# Substitutions in an antibody against an AlpA family protein

The binder, an antibody Fv, covers two helical stretches and their neighbouring loops on an AlpA family phage regulatory protein, a surface mixing aromatic and charged side chains. All structures and binding effects here come from computation, not experiment.

Target: MTHPTQDTPVIPFTDNTPHDTEPTSANSPAMQLPTTGMGRAKDILPFLPFSKTTLFEWSKDGRFPAGRKLSPTMTAWSYADVHEWLNSHTSTTSEI

Starting binder: VH: EVQLVESGGGLVQPGGSLRLSCAASEFTISKKFMSWVRQAPGKGLEWVSVILTKGKTYYADSVKGRFTISRDSSKNTLYLQMNSLRAEDTAVYYCARANFLLVFLYWGQGTLVTVSS VL: DIQMTQPPSPLFASVGDRVTITCRASQSIGDFLAWYQQKPGKAPKLLIYKASTLQSGVPSRFSGSGSETEFTLTISSLQPDDFATYYCQQDRSASLTFGQGTKVEIK

A model of the two together, with the target as the first chain:
């Protein structure tokens, strides 16, 4: 079984257990976006459809939620804000 | 289906003012990036302005200080206030909805603004 | 602002031709480039976004390529419905810009 790379924004739901009988519940995915708390770029980028460079640029110009500076070298984002953004902008029914 | 309907175009003298409206249906206007794009007769597309979901705005250099993009969530309507109009502002003005990439899948039919003395 | 340059119109072609339309950015825009088709009296229609991703419902004869400063829209076999004006648009900056357009006309 091959592993997808962590650089893609897409969350794979590939379940490669035997295919003919049991629905597994949603696979115990290693990559679920938390619903509360704060995450740094490395924690949120796997769920976003753009690069680290874009994350910082769009946070600055308002296309993505602003980060909170925890220190001069550390920026974090609210997971709730990231969820709100994903709901508003990447819905599969009407965007792209 | 998503619909955008522009209104408020017309003939106006140079130096005059005009407010364009764009009524949106089937989505909440404040939850999307919204833009005005214009096209002078026989010419190409020119981006005018965008308003982002948190209210931040951007303008083309050609309209900065004269045009103001805004919205009214209670009416689900986008506006373009145009002041100090010039002949070169003569165009069809389109309302467009942007996705997160600021590309425009949904467009209105356009409304004509003619600036002439 | 980031300037987008398309060669002057028109580009003359026949049905069945492979048609290539270019677009150049005044600075690097990565792959933040979209292509639109417009017919007279109509609003533009999105064809391609993110330089090479085909919008849903767009015929597969349309393709996009390029990155950074040089981009190409290709129509592999021109159909009668493809005579139109084509615009590129950058979205690297929230101060958006379009190219001037390239009109594809029947030869």
């Amino acid at each position: 079984m091959t592993h997808p790379t962590q650089d893609t924004p897409v969350i794979p739901f590939t379940d490669n257990t035997p295919h003919d009988t049991e629905p597994t519940s949603a696979n115990s995915p290693a990559m679920q976006l938390p619903t509360t708390g704060m995450g740094r770029a490395k924690d949120i980028l796997p769920f976003l459809p753009f690069s680290k460079t874009t994350l910082f640029e769009w946070s600055k110009d308002g296309r993505f939620p602003a980060g909170r500076k925890l220190s001069p070298t550390m920026t974090a984002w609210s997971y709730a804000d990231v969820h709100e953004w994903l709901n508003s902008h990447t819905s599969t029914t009407s965007e792209i | 289906e998503v619909q955008l309907v522009e209104s408020g175009g017309g003939l106006v003298q140079p130096g005059g003012s005009l407010r364009l409206s764009c009524a949106a249906s089937e989505f909440t206007i404040s939850k999307k990036f919204m833009s005005w794009v214009r096209q002078a007769p026989g010419k190409g597309l020119e981006w005018v302005s965008v308003i982002l979901t948190k209210g931040k705005t951007y303008y083309a250099d050609s309209v900065k200080g004269r045009f103001t993009i805004s919205r009214d969530s209670s009416k689900n309507t986008l506006y373009l206030q145009m002041n100090s109009l010039r002949a070169e502002d003569t165009a069809v003005y389109y309302c467009a909805r942007a996705n997160f990439l600021l590309v425009f899948l949904y467009w209105g039919q356009g409304t004509l603004v003619t600036v002439s003395s | 602002d980031i300037q987008m340059t398309q060669p002057p119109s028109p580009l003359f072609a026949s049905v069945g031709d492979r048609v290539t339309i270019t677009c150049r950015a005044s600075q690097s825009i990565g792959d933040f480039l979209a292509w639109y088709q417009q017919k007279p009296g109509k609003a533009p229609k999105l064809l391609i976004y993110k330089a090479s991703t085909l919008q849903s419902g767009v015929p597969s004869r349309f393709s996009g390529s390029g990155s950074e400063t040089e981009f190409t829209l290709t129509i592999s076999s021109l159909q009668p419905d493809d005579f139109a004006t084509y615009y590129c648009q950058q979205d690297r900056s929230a101060s958006l810009t379009f190219g001037q357009g390239t009109k594809v006309e029947i030869k």

Numbering is sequential along each chain. Binder residues are marked heavy or light; all others are the target's.

## 1. Heavy Y58H

Heavy Y58, in CDR-H2, packs against D61 and hydrogen-bonds to its backbone. Does histidine here strengthen binding?

Prediction: Yes, and this variant becomes the current lead. Both contacts persist, while heavy K32 loses a hydrogen bond to S88 and heavy F100 leaves P49. A smaller polar ring may suit the acidic D61, though the contacts do not explain the gain.

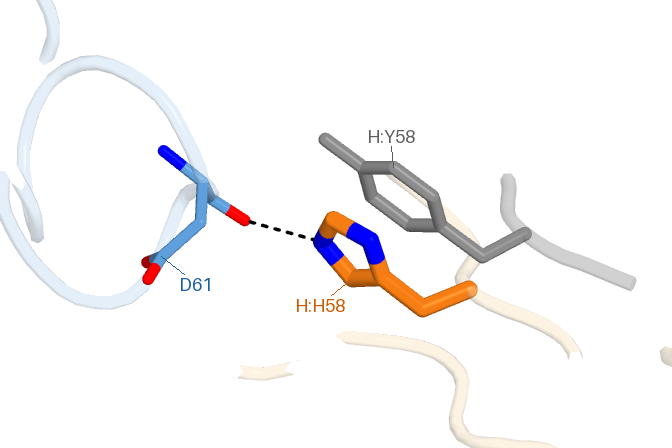
Heavy Y58H beside D61, with the old side chain gray, the new one orange and target residues blue. Each close-up shows one of several predicted models, with close polar atoms joined by dashes; the discussion ignores those that don't recur across predictions.

## 2. Heavy F100S, light D31V and Y49L

Heavy F100, in CDR-H3, rests against N16, W58, W85 and H89. Light D31 has no steady contact, and framework residue light Y49 grazes N16. Are these substitutions enhancing, neutral or detrimental?

Prediction: Severely detrimental, with no reliable bound arrangement. Serine probably cannot fill the aromatic patch, though all three changes may contribute.

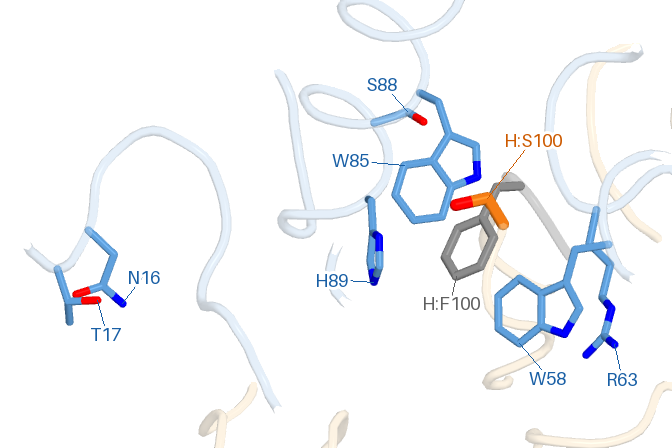
Heavy F100S near W58, W85 and H89.

## 3. Light F32Y, R92K and A94P

Light F32, in CDR-L1, lies against W58. In CDR-L3, light R92 hydrogen-bonds to R63 through its backbone and light A94 touches D61. Do these substitutions strengthen or weaken the complex?

Prediction: They strengthen it, and all are kept. The binder shifts, retaining those contacts. Light Y32 adds a hydrogen bond to T54, light K92 forms a salt bridge with E57, and the heavy-chain contacts with S88 and P49 return. No single substitution can be credited.

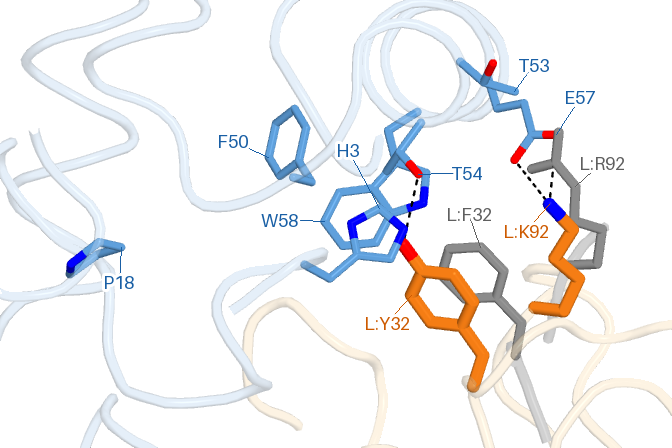
Light R92K and F32Y near T54, E57 and W58.

## 4. Light G30N, D91G and S95T

Light D91 makes a backbone hydrogen bond to R63; light G30 and light S95 have no steady contact. With these substitutions, should we expect improvement?

Prediction: Yes, and this becomes the current lead. Light G91 keeps the bond, which needs no side chain, and the other two still make no steady contact. The binder shifts and heavy L101 stops packing against W58. No new contact accounts for the gain.

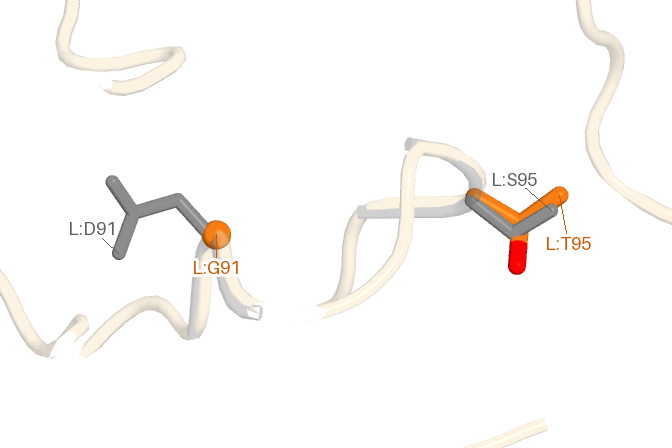
Light D91G and S95T, with the old binder overlaid on the new pose and no target residue close enough to draw.

## 5. Heavy T53V, F100A and L105E

Heavy F100 packs against P49, W58, W85 and H89. Heavy T53 brushes H89, and heavy L105 brushes E95. Could these substitutions cost the binder some grip?

Prediction: Yes, the grip loosens. In a shifted pose, heavy A100 reaches only F13 and H89, heavy F33 loses H89, and the other two new residues touch little. Losing the large ring is a plausible cause.

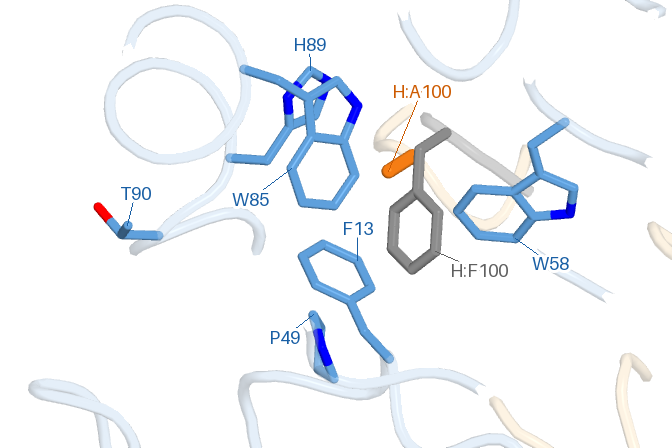
Heavy F100A among F13, P49, W58, W85 and H89.

## 6. Heavy L105E

Heavy L105, in CDR-H3, only skims E95. Does glutamate here, on its own, strengthen binding?

Prediction: No, binding stays about the same, as does the lead. The glutamate makes no steady contact, while heavy R97 gains a salt bridge with E95. This points to the other substitutions for variant 5's decline.

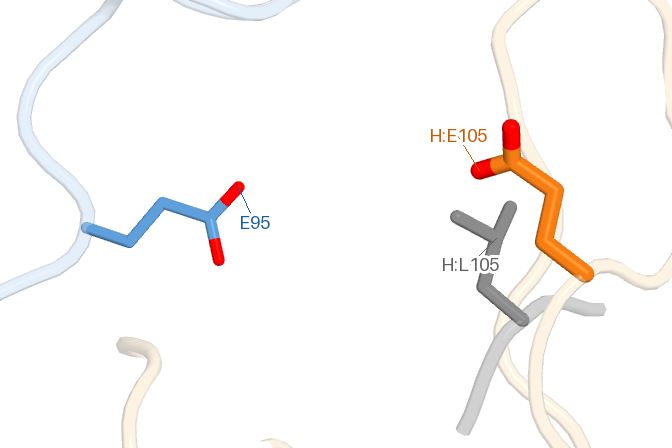
Heavy L105E near E95.

## 7. Heavy F33A and L102Y

Heavy F33, in CDR-H1, packs against R63 and H89; heavy L102, in CDR-H3, also meets R63. Is this pair enhancing, neutral or detrimental?

Prediction: Strongly detrimental. Heavy Y102 still meets R63, but heavy A33 loses both partners. The missing ring probably matters, although the bulkier tyrosine may also fit poorly.

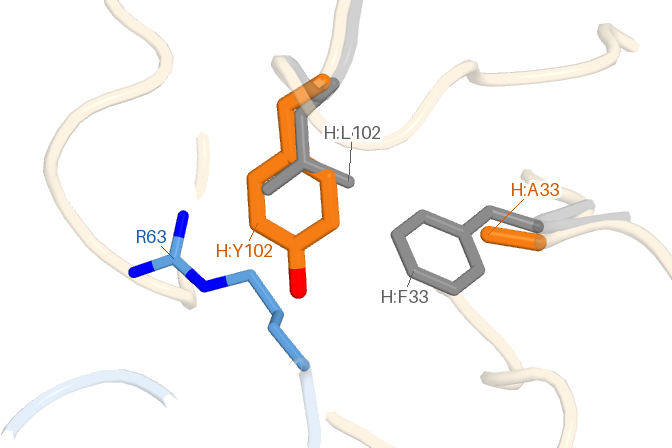
Heavy L102Y and F33A near R63, with the old binder overlaid on the new pose.

## 8. Light S93K

Light S93, in CDR-L3, has only a faint contact with R63. Does lysine strengthen or weaken the complex?

Prediction: Neither, so serine stays. The binder shifts, but the lysine likewise only grazes R63, and its charge apparently finds no partner.

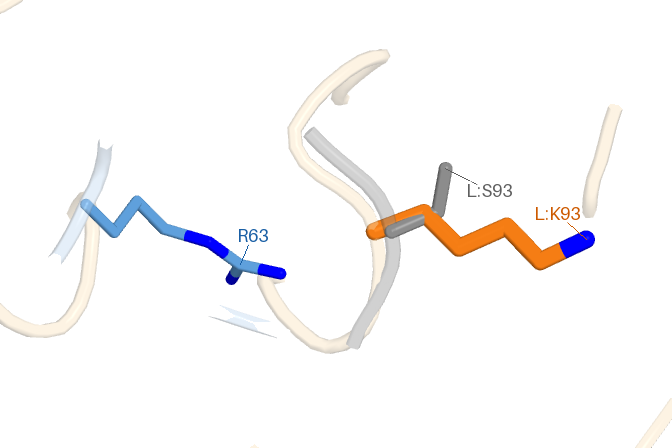
Light S93K beside R63.

## 9. Light Y32F, K92R and P94A

Light Y32 bonds to T54 and packs against W58, light K92 binds E57 and R63, and light P94 touches D61 and R63. If we reverse variant 3 this way, should we expect improvement?

Prediction: No meaningful change, and the lead stands. The pose shifts, the T54 bond disappears and light A94 touches only D61, but light R92 keeps both partners. The hydroxyl seems dispensable here, and either positive residue can pair with E57.

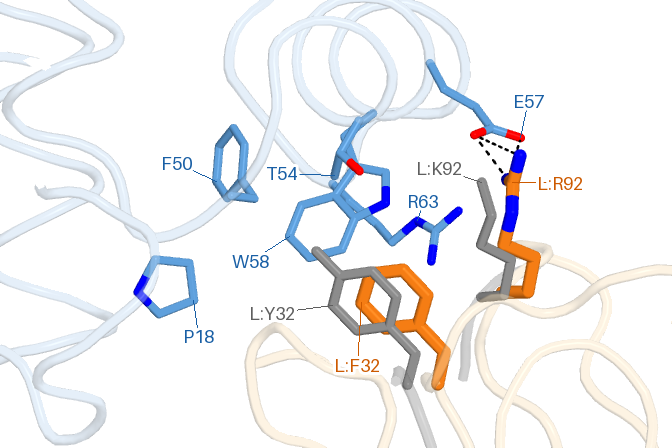
Light Y32F and K92R near T54, E57, W58 and R63.

## 10. Heavy K31N and R97E, light K92F

Heavy K31 grazes S88 and H89, and heavy R97 grazes S94 and E95. Light K92 pairs with E57 and bonds to R63. Could these substitutions cost some grip?

Prediction: Yes, it weakens. The binder shifts, and light F92 keeps the backbone bond to R63 but loses the salt bridge. Heavy N31 just brushes S88, and heavy E97 loses contact. Removing positive charge near E57 and E95 may be responsible.

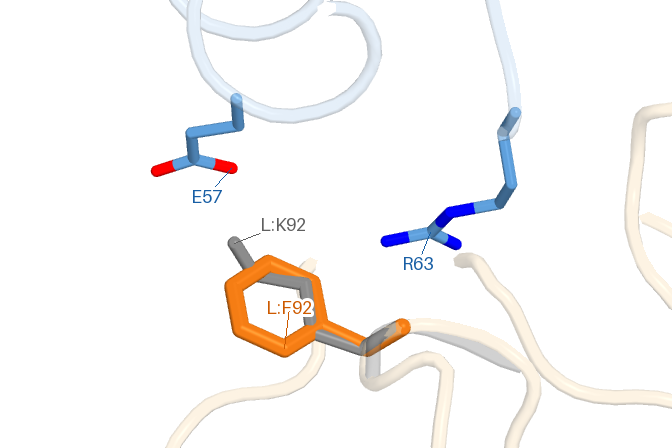
Light K92F near E57 and R63, with the old binder overlaid on the new pose.

## 11. Heavy F100Y, L102F and Y106E

Heavy F100 sits against P49, W58, W85 and H89, heavy L102 meets R63, and heavy Y106 has no steady contact. Do these substitutions strengthen binding?

Prediction: No, it is roughly unchanged, and none is kept. Heavy Y100 loses P49 but holds the three aromatic partners, heavy F102 still meets R63, and heavy K32 loses its S88 bond. Retaining a ring at heavy 100 probably preserves the essential packing.

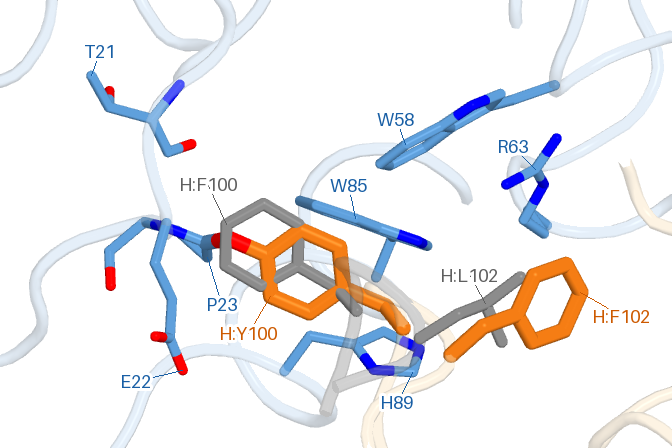
Heavy F100Y and L102F near W58, R63, W85 and H89.

## 12. Heavy L101F and L102F

In CDR-H3, heavy L101 skims W58 and heavy L102 packs against R63. Are two phenylalanines here enhancing, neutral or detrimental?

Prediction: Markedly detrimental. The rings pack against W58 and R63, and heavy N99 gains I96, but heavy F33 loses H89 and heavy K32 loses its S88 bond. Since variant 11 tolerated heavy F102, crowding from heavy F101 or the adjacent rings together seems likely.

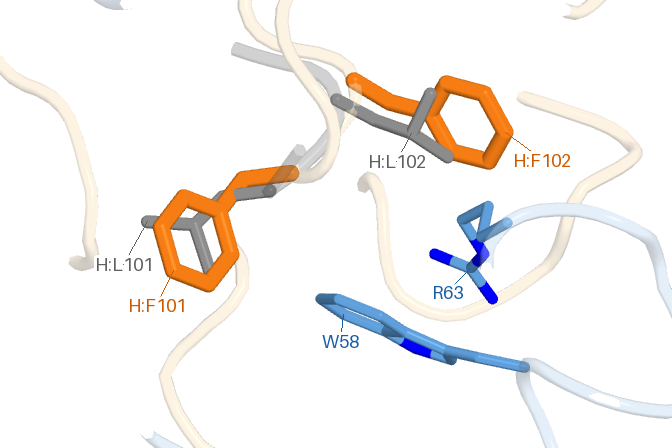
Heavy L101F and L102F beside W58 and R63.

## 13. Heavy L52P and L105V, light Y32G

Heavy L52, in CDR-H2, lies against G62 and R63, heavy L105 brushes E95, and light Y32 contacts T54 and W58. Do these substitutions strengthen or weaken the complex?

Prediction: They weaken it greatly, and no dependable pose emerges. Proline may distort CDR-H2, and glycine removes the ring facing W58, but their effects cannot be separated.

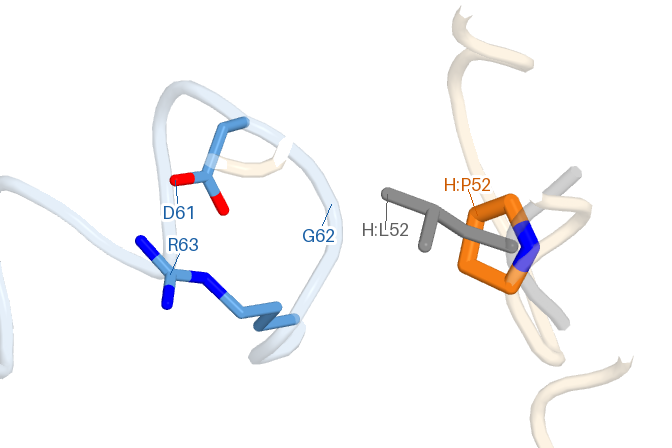
Heavy L52P near D61, G62 and R63.

## 14. Light Y32F and P94I

Light Y32 bonds to T54 and rests against W58; light P94 touches D61 and R63. With these substitutions, should we expect improvement?

Prediction: Yes, and both enter the current lead. The binder shifts and keeps those packing contacts, despite losing the T54 bond and heavy K32's bond to S88. Isoleucine may fit more snugly, but the contacts leave the cause open.

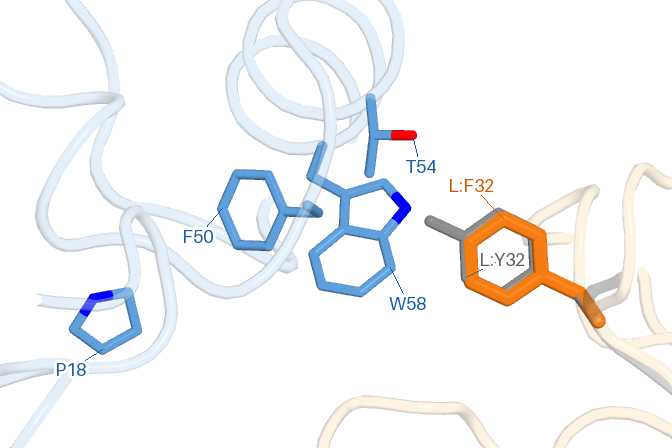
Light Y32F near T54 and W58.

## 15. Heavy T28D, T53V and F100A

Heavy T28 and heavy T53 make no steady contact, while heavy F100 packs against P49, W58, W85 and H89. Could these substitutions cost some grip?

Prediction: Yes, the grip slackens. The pose shifts, heavy A100 retains only W58 and H89, and heavy F33 again loses H89. As in variant 5, alanine seems too small for this patch.

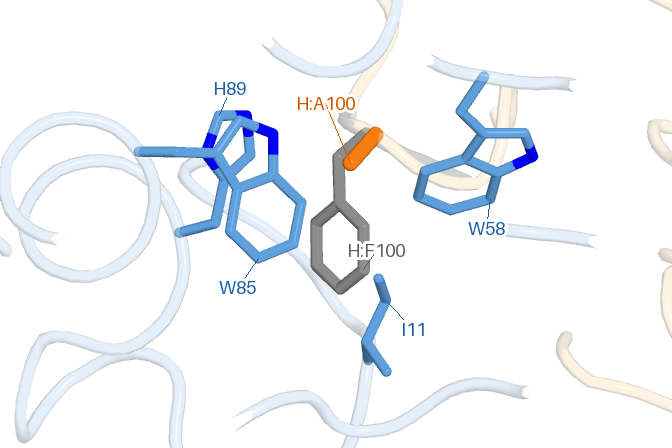
Heavy F100A near W58, W85 and H89, with the old binder overlaid on the new pose.

## 16. Heavy I29V and T53V

Neither heavy I29, in CDR-H1, nor heavy T53, in CDR-H2, steadily touches the target. Do two valines strengthen binding?

Prediction: No, it stays similar, and neither is kept. The binder shifts, but neither valine gains a contact. This further implicates heavy F100A in variants 5 and 15.

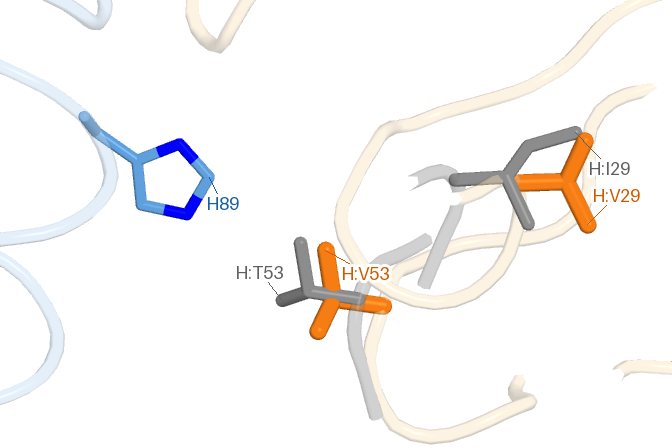
Heavy T53V and I29V, with H89 drawn.

## 17. Heavy I29V, light S93K and I94P

Heavy I29 has no steady contact, light S93 grazes E57 and R63, and light I94 packs against D61 and R63. Are these substitutions enhancing, neutral or detrimental?

Prediction: Neutral, so the lead stands. In a shifted pose, light P94 keeps only D61, light K93 grazes R63 and heavy L105 leaves I96, while heavy K32 regains its S88 bond. Isoleucine's advantage at light 94 therefore remains uncertain.

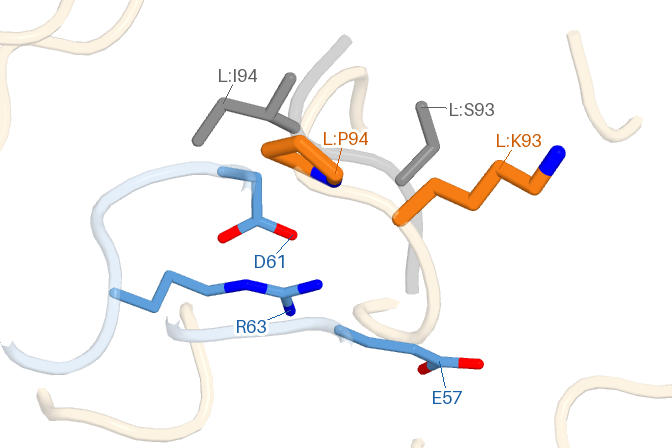
Light I94P and S93K near E57, D61 and R63.

## What this target wants

Variant 14 is best overall, carrying heavy Y58H and light G30N, D91G, R92K, A94I and S95T. It is predicted to bind far better than the start, with moderate confidence in the modelled interface.

Final binder: VH: EVQLVESGGGLVQPGGSLRLSCAASEFTISKKFMSWVRQAPGKGLEWVSVILTKGKTHYADSVKGRFTISRDSSKNTLYLQMNSLRAEDTAVYYCARANFLLVFLYWGQGTLVTVSS VL: DIQMTQPPSPLFASVGDRVTITCRASQSINDFLAWYQQKPGKAPKLLIYKASTLQSGVPSRFSGSGSETEFTLTISSLQPDDFATYYCQQGKSITLTFGQGTKVEIK

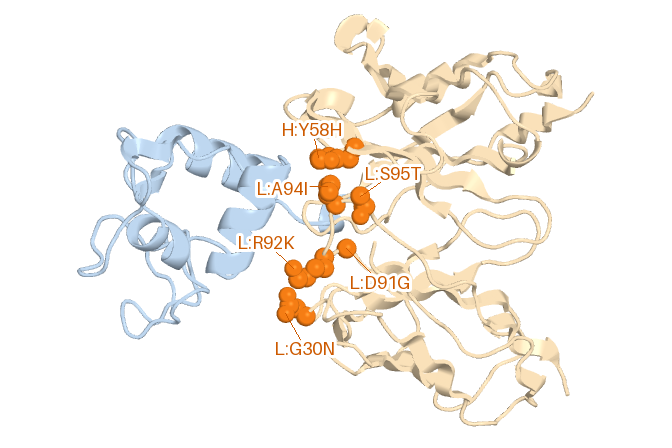
The final complex, with the target pale blue, the binder pale orange and side chains that differ from the start as orange spheres.

The predictions favor aromatic rings at heavy 100, against W58, W85 and H89; at heavy 33, against R63 and H89; and at light 32, against W58. Around D61, G62 and R63, they favor histidine at heavy 58, nonpolar packing from heavy 52, heavy 102 and light 94, and backbone hydrogen bonds from light 91 and light 92. Positive side chains suit the acidic residues: light K92 pairs with E57, heavy R97 with E95, and heavy K54, never varied, with E84.

Though drawn mostly from combined substitutions, the predictions argue against shrinking those rings, placing phenylalanine at both heavy 101 and 102, putting proline at heavy 52, or removing the positive charges facing E57 and E95.